The starting design was an 84-residue helical minibinder that sat with its first helix laid across a bacterial ArsR family transcriptional regulator, while its fourth helix touched one edge of the site.

Target sequence: MPTMLPLLGQDACGLELARPAIEADAAEALALRVKALADPTRLRLLSIVAAAEAGEACVCDLTEPVGLSQPTVSHHLRVLTDAGFLERTKRGTWAYYRLVDGSLDALTARIAAI

Starting binder sequence: QSEESRKNFAYLEDVFEIMAAEAVKQNGSPEDAKKQFLESVDDVMKTEDYKEAYKKLSPEDKKELEKSIKELADEAAEIVKRRQ

Co-folded model of the target and the binder:
Amino acid sequence: MPTMLPLLGQDACGLELARPAIEADAAEALALRVKALADPTRLRLLSIVAAAEAGEACVCDLTEPVGLSQPTVSHHLRVLTDAGFLERTKRGTWAYYRLVDGSLDALTARIAAI
Amino acid sequence: QSEESRKNFAYLEDVFEIMAAEAVKQNGSPEDAKKQFLESVDDVMKTEDYKEAYKKLSPEDKKELEKSIKELADEAAEIVKRRQ
């Protein structure tokens, strides 16, 4: 028998959980990050940036590999940055993107622990 | 206000940076690269998507964006010049 207060008998009040379920605010935060990755182009952009030999990619080099318009690529980069997967920095006139260390690992770990 | 303005500024700056890179790739003349870039900027700024983002910029960020466009035009020409 569970030893928690609302257990077998008069203390039981419906659904019993073996461990805490994800809370609403945590589920919302997790969903936003998952939604940012739920797009083939964004996965390709992440892969390209992560695979860049210099550890980062100039925004000017990101449209040709995916074959999309400038506003479309820029929109995808904004979604990934807002979700915490990419970091944008300026070097002189040009913006560079790099993968945020540990961001993908943190997401997969949180999903696995659902 | 300022966070939303900065995010829209970064978005628009990226679009223009990509356009400048394309102008450099497509032109063998510094003058033609600069011309193509500036014409593309004018065309893009007529779209509803860019008008929406631009309206969300602070007055300071609007001025900074104009400066960035001028710098990108000059950079595009300089890059082509150095490839020759």

Near the beginning of helix 1, binder K7 formed a salt bridge with target D82, and binder N8 hydrogen-bonded to target R78. The binder's acidic E13, D14 and E17 faced the target strands carrying R88 and K90. Binder Y11, V15, I18 and M19 covered a helical surface that included target V59, Q70, P71 and S74. Further along, binder K25 paired with target E64, and from helix 4, L72 and E75 leaned on target W94.

All the structures and binding outcomes described here were predicted computationally, and none was measured. Each mutant was made from, and compared with, the best design so far, which I call the parent.

D14M was predicted to weaken binding. The aspartate had formed a salt bridge with target R88 and a hydrogen bond with target Y97, while resting against that tyrosine and V59. Methionine can replace neither polar interaction, which may be why the mutant could not be placed reliably on the target.

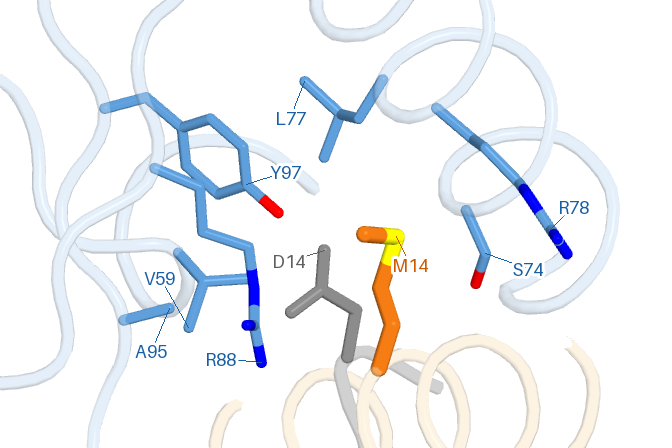
D14M, with the old side chain in gray, the new one in orange, and target residues including V59, R88 and Y97 in blue. Throughout, dashed lines are the polar contacts of just the one model drawn; the text follows the consensus of the predictions, so the two can differ.

D14G also ranked worse than the parent, and its binding mode was uncertain. Glycine leaves nothing to reach target R88 or Y97, and its flexibility tends to destabilize a helix, so either effect could have contributed.

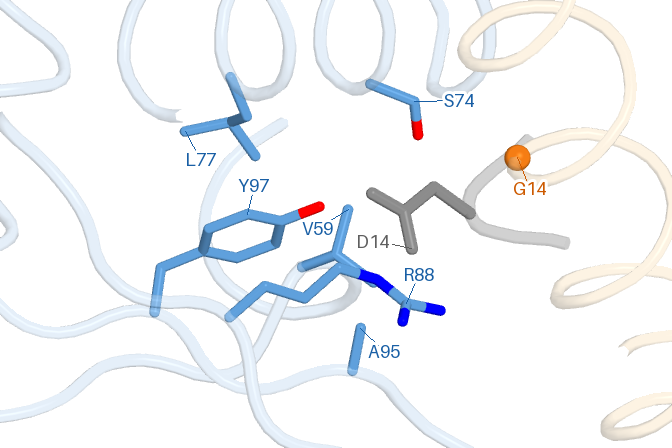
D14G beside target V59, L77, R88 and Y97.

N8W+D14L was computed to be unfavorable. It removed the side chain that hydrogen-bonded to target R78 along with the carboxylate that engaged target R88 and Y97. No dependable model of the complex emerged, and the cost could not be divided between the mutations.

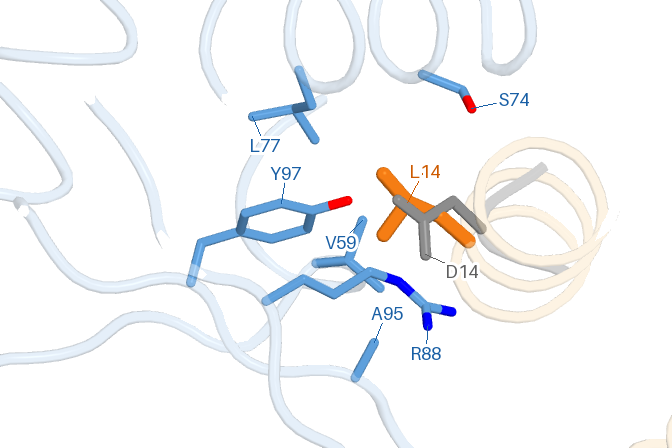
D14L, overlaid on the parent's pose, near target V59, R88 and Y97.

K7H+E22R ranked worse, so the starting design remained the parent. Binder K7 had paired with target D82, and binder E22 had hydrogen-bonded to target Q70. Histidine is shorter than lysine and mostly neutral, while arginine reverses the charge at position 22. Either might have hurt, but the mutant's placement was too uncertain to tell.

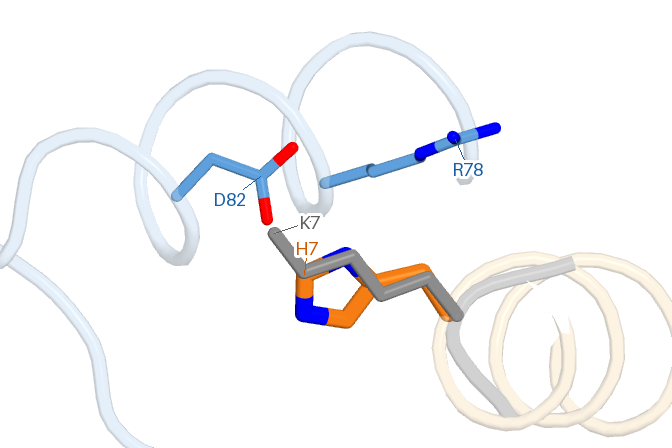
K7H with target R78 and D82.

I18M was predicted to strengthen binding greatly and became the new parent. Isoleucine had touched target V59, T63, Q70 and V73. Methionine exchanged T63 for S74 and kept the rest, and binder E75 gained a contact with target T93. The longer, unbranched side chain probably followed this surface better than the stiff, branched isoleucine. Both are hydrophobic, so the difference seemed to be one of shape.

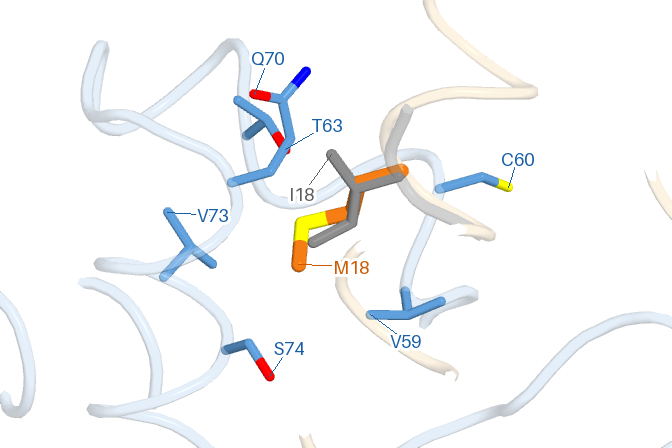
I18M among target V59, T63, Q70, V73 and S74.

On that parent, A20W ranked far worse. The binder's small alanine had rested against target W94, and with tryptophan in its place there was no convincing bound arrangement. A space that suited a methyl group likely had no room for an indole ring.

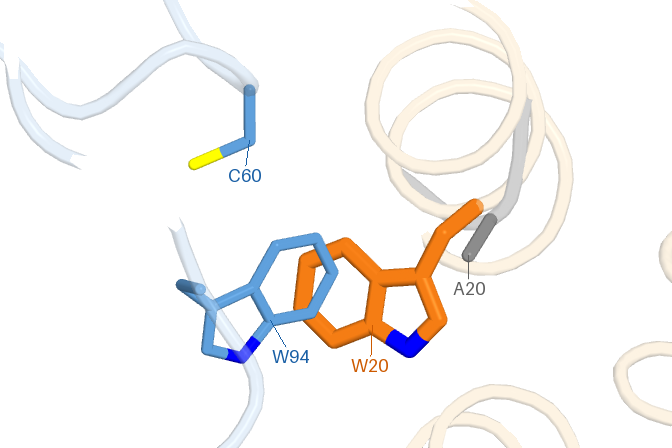
A20W, overlaid on the parent's pose, with target C60 and W94.

M19H left predicted binding about the same and was not kept. Histidine lay against target Q70, as methionine had. Binder E17 switched its salt bridge from target K90 to R88, and binder Y50 replaced Y11 as a contact for target P71. These exchanges may have roughly canceled out.

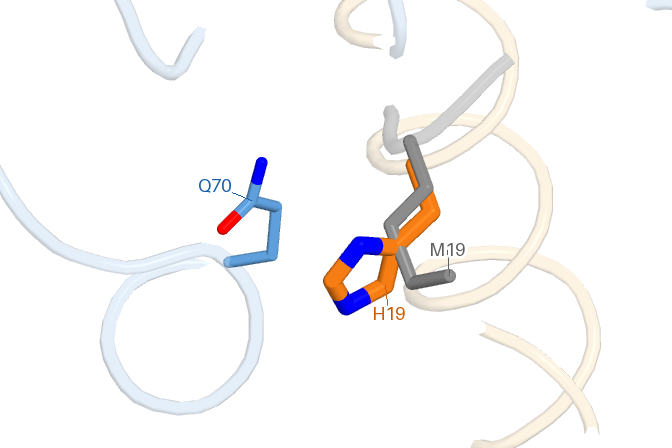
M19H next to target Q70.

E17A was computed to be favorable and was carried forward with I18M. The glutamate had looked useful, touching target V59 and W94, forming a salt bridge with K90 and hydrogen-bonding to the backbone of A95. Alanine kept only the W94 contact, so the contacts alone did not explain the gain. One possibility is that stripping water from a carboxylate in this partly hydrophobic spot cost more than its polar interactions repaid.

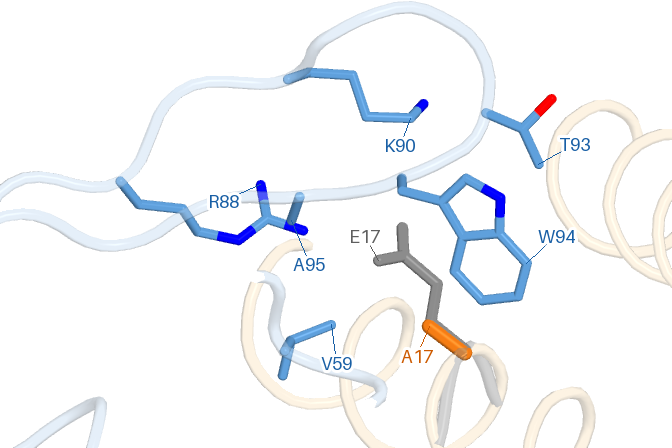
E17A with target V59, K90, W94 and A95.

A17S was predicted to weaken binding sharply. Serine still touched target W94, but binder V15 lost its contact with target P71, and binder M19 came away from target Q70. Serine adds a polar hydroxyl and favors helices less than alanine does, and either property might have disturbed the seating of helix 1.

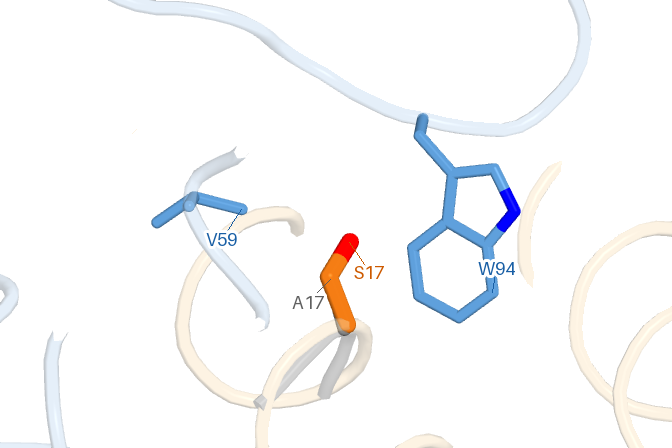
A17S beside target V59 and W94.

K7Y+M18Y ranked far worse. It gave up the salt bridge to target D82 and put a rigid ring where methionine had fitted against target V59, Q70, V73 and S74. Crowding at position 18 was plausible, but the complex could not be modeled with confidence, and this pair did not separate the effects.

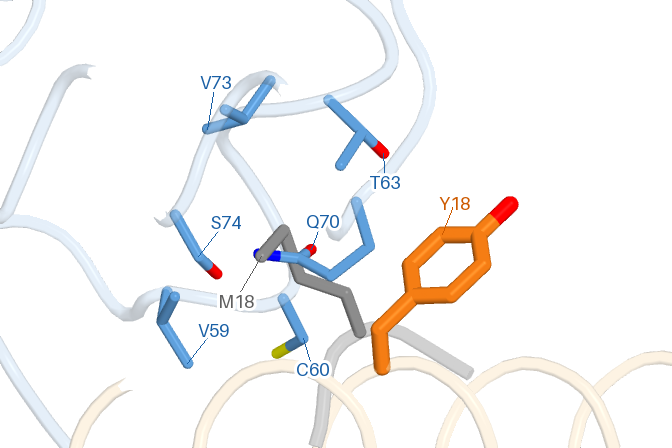
M18Y among target V59, Q70, V73 and S74.

K7Q+Y11D was computed to be strongly unfavorable. Both new residues found partners: Q7 hydrogen-bonded to target R78 and D82, while D11 formed a salt bridge with R78 and kept the backbone hydrogen bond to target S74. However, the lysine's salt bridge disappeared, as did the tyrosine's packing against target P71, S74 and H75, and binder V15 lost touch with P71. The new polar contacts apparently could not make up for those losses.

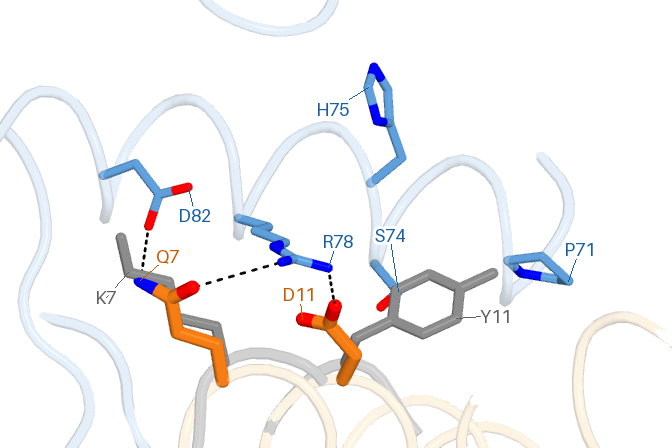
K7Q+Y11D with target P71, S74, H75, R78 and D82.

A10N+D42K ranked better, and both mutations joined the parent. Alanine had simply rested on target R88, whereas asparagine kept that contact and added a hydrogen bond, a natural role for an amide oxygen beside an arginine. Binder position 42, on helix 2, had no persistent contact with the target before or after. N10 offered the more visible explanation, but D42K could have acted through overall charge or the binder's fold, and neither was tried alone.

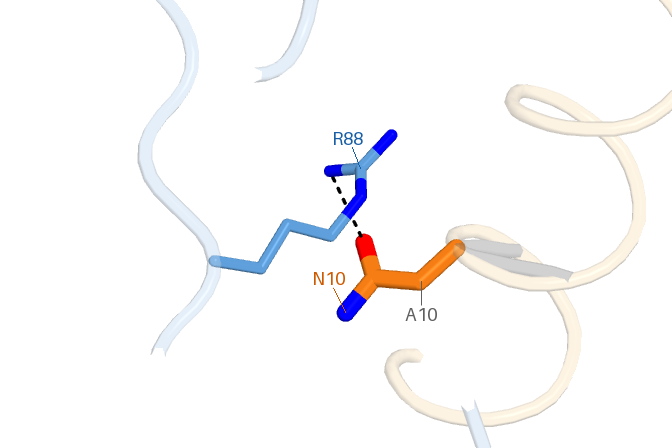
A10N next to target R88.

A17E+E22L was predicted to weaken binding. The restored glutamate regained its contact with target V59 and its hydrogen bond to the A95 backbone, though not the salt bridge to K90. Binder position 22 only grazed target Q70, whether as glutamate or leucine. The result agreed with the earlier preference for alanine at 17, although E22L may have shared the blame.

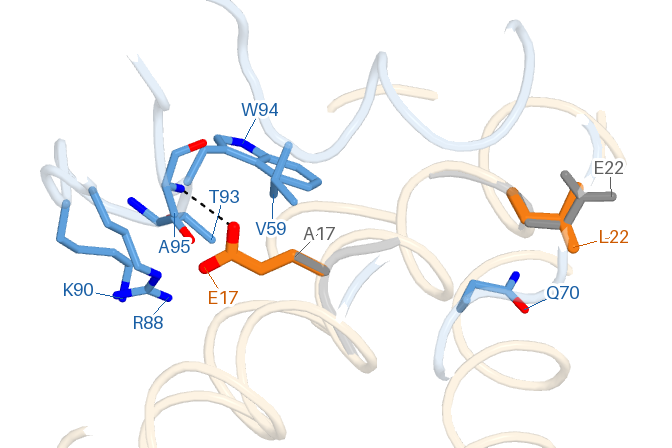
A17E+E22L with target V59, Q70, W94 and A95.

V15F ranked far worse than the parent. Phenylalanine touched target Q70 and P71 just as valine had, so the contact partners gave no explanation. My guess is that the larger ring fitted poorly where the binder and target helices came close together.

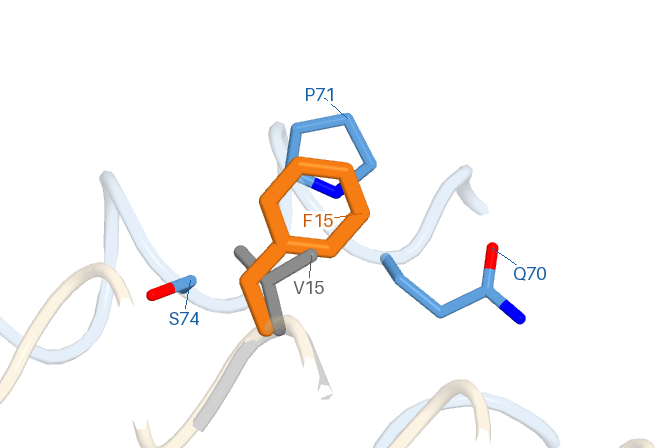
V15F against target Q70, P71 and S74.

D14L, this time on its own, was computed to be highly unfavorable, and the binder had no well-defined position on the target. Leucine resembles aspartate in its branching but cannot form the polar bonds to target R88 and Y97. Together with the methionine and glycine results, this suggested that the site depended on the carboxylate and that filling the space was not enough.

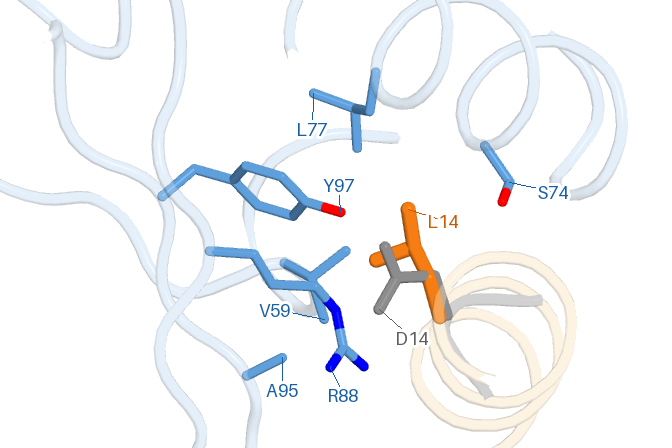
D14L, overlaid on the parent's pose, with target V59, L77, R88 and Y97.

E13W was predicted to weaken binding substantially. Tryptophan lay against target K90 and T93 and hydrogen-bonded to the T93 backbone, but the glutamate's salt bridges to R88 and K90 were gone. Binder D14 also lost its packing against target Y97, and binder L72 and E75 came off target W94. The damage probably reflected both the missing charge and a bulky ring unsettling nearby contacts.

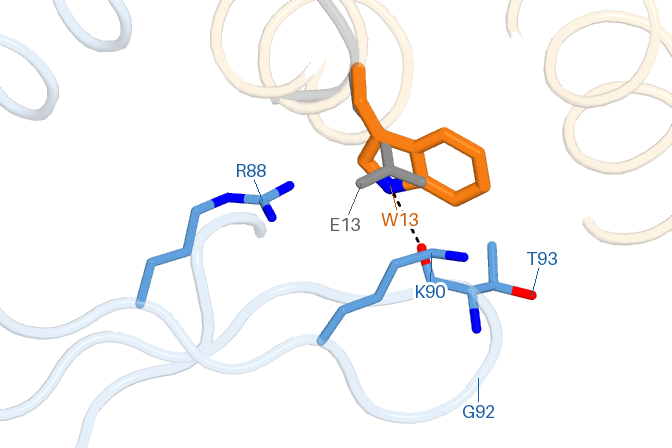
E13W near target R88, K90 and T93.

A17L was computed to be roughly neutral, so alanine stayed. Leucine reached target V59 and A95 in addition to W94, without a clear benefit. Since the larger leucine was tolerated and the small serine was not, polarity seemed to matter more than size here.

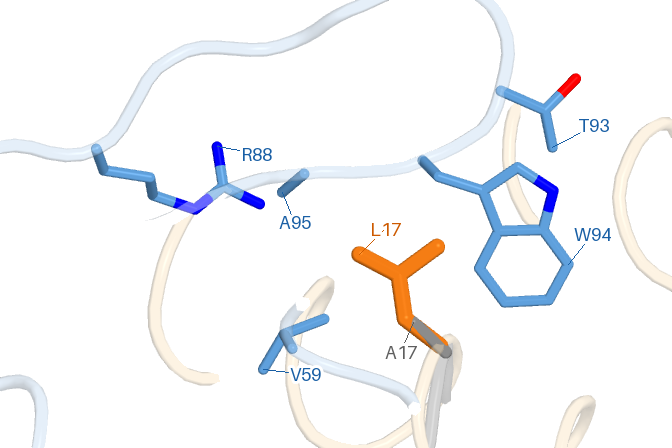
A17L with target V59, W94 and A95.

K7Y alone ranked worse. Tyrosine lay against target R78 instead of pairing with D82. Binder Y11 also gained a contact with that arginine, while binder N8 lost its hydrogen bond to it. Aromatic packing appeared to be a poor substitute for the polar network. The larger drop with K7Y+M18Y hinted that M18Y had carried its own cost, though the parents differed.

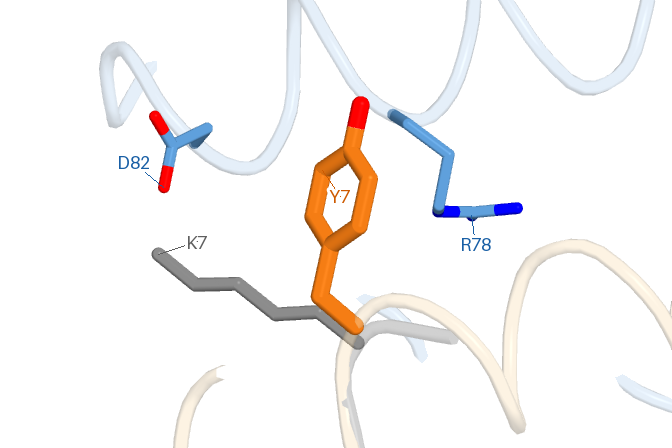
K7Y beside target R78 and D82.

The best design overall was A10N+E17A+I18M+D42K, which ranked far better than the start and had a confidently predicted interface.

Its sequence: QSEESRKNFNYLEDVFAMMAAEAVKQNGSPEDAKKQFLESVKDVMKTEDYKEAYKKLSPEDKKELEKSIKELADEAAEIVKRRQ

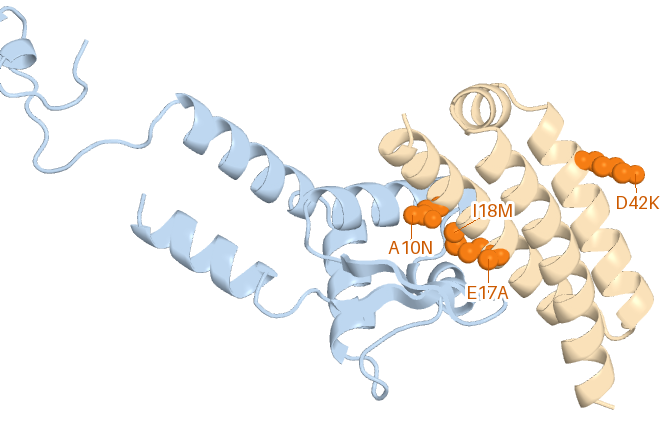
The final complex, with the target in pale blue, the binder in pale orange, and the side chains changed by A10N+E17A+I18M+D42K as orange spheres.

For this target, the predictions favored an interface carried by helix 1, with support from binder L72 and E75 against target T93 and W94. The polar side did best with acidic residues at binder positions 13 and 14, facing target R88, K90 and Y97, and with lysine at 7 opposite target D82. Asparagine at 10 added a hydrogen bond to target R88, though its benefit was seen only together with D42K.

On the packing side, the predictions favored a flexible methionine at binder position 18, a compact valine at 15, a small alanine at 20, and a nonpolar alanine or leucine at 17. Tyrosine at 11 was probably worth keeping, while position 19 accepted either methionine or histidine. The changes to avoid were removing the carboxylate at 13 or 14, putting serine or glutamate at 17, and introducing large aromatic side chains at 7, 13, 15, 20 and probably 18.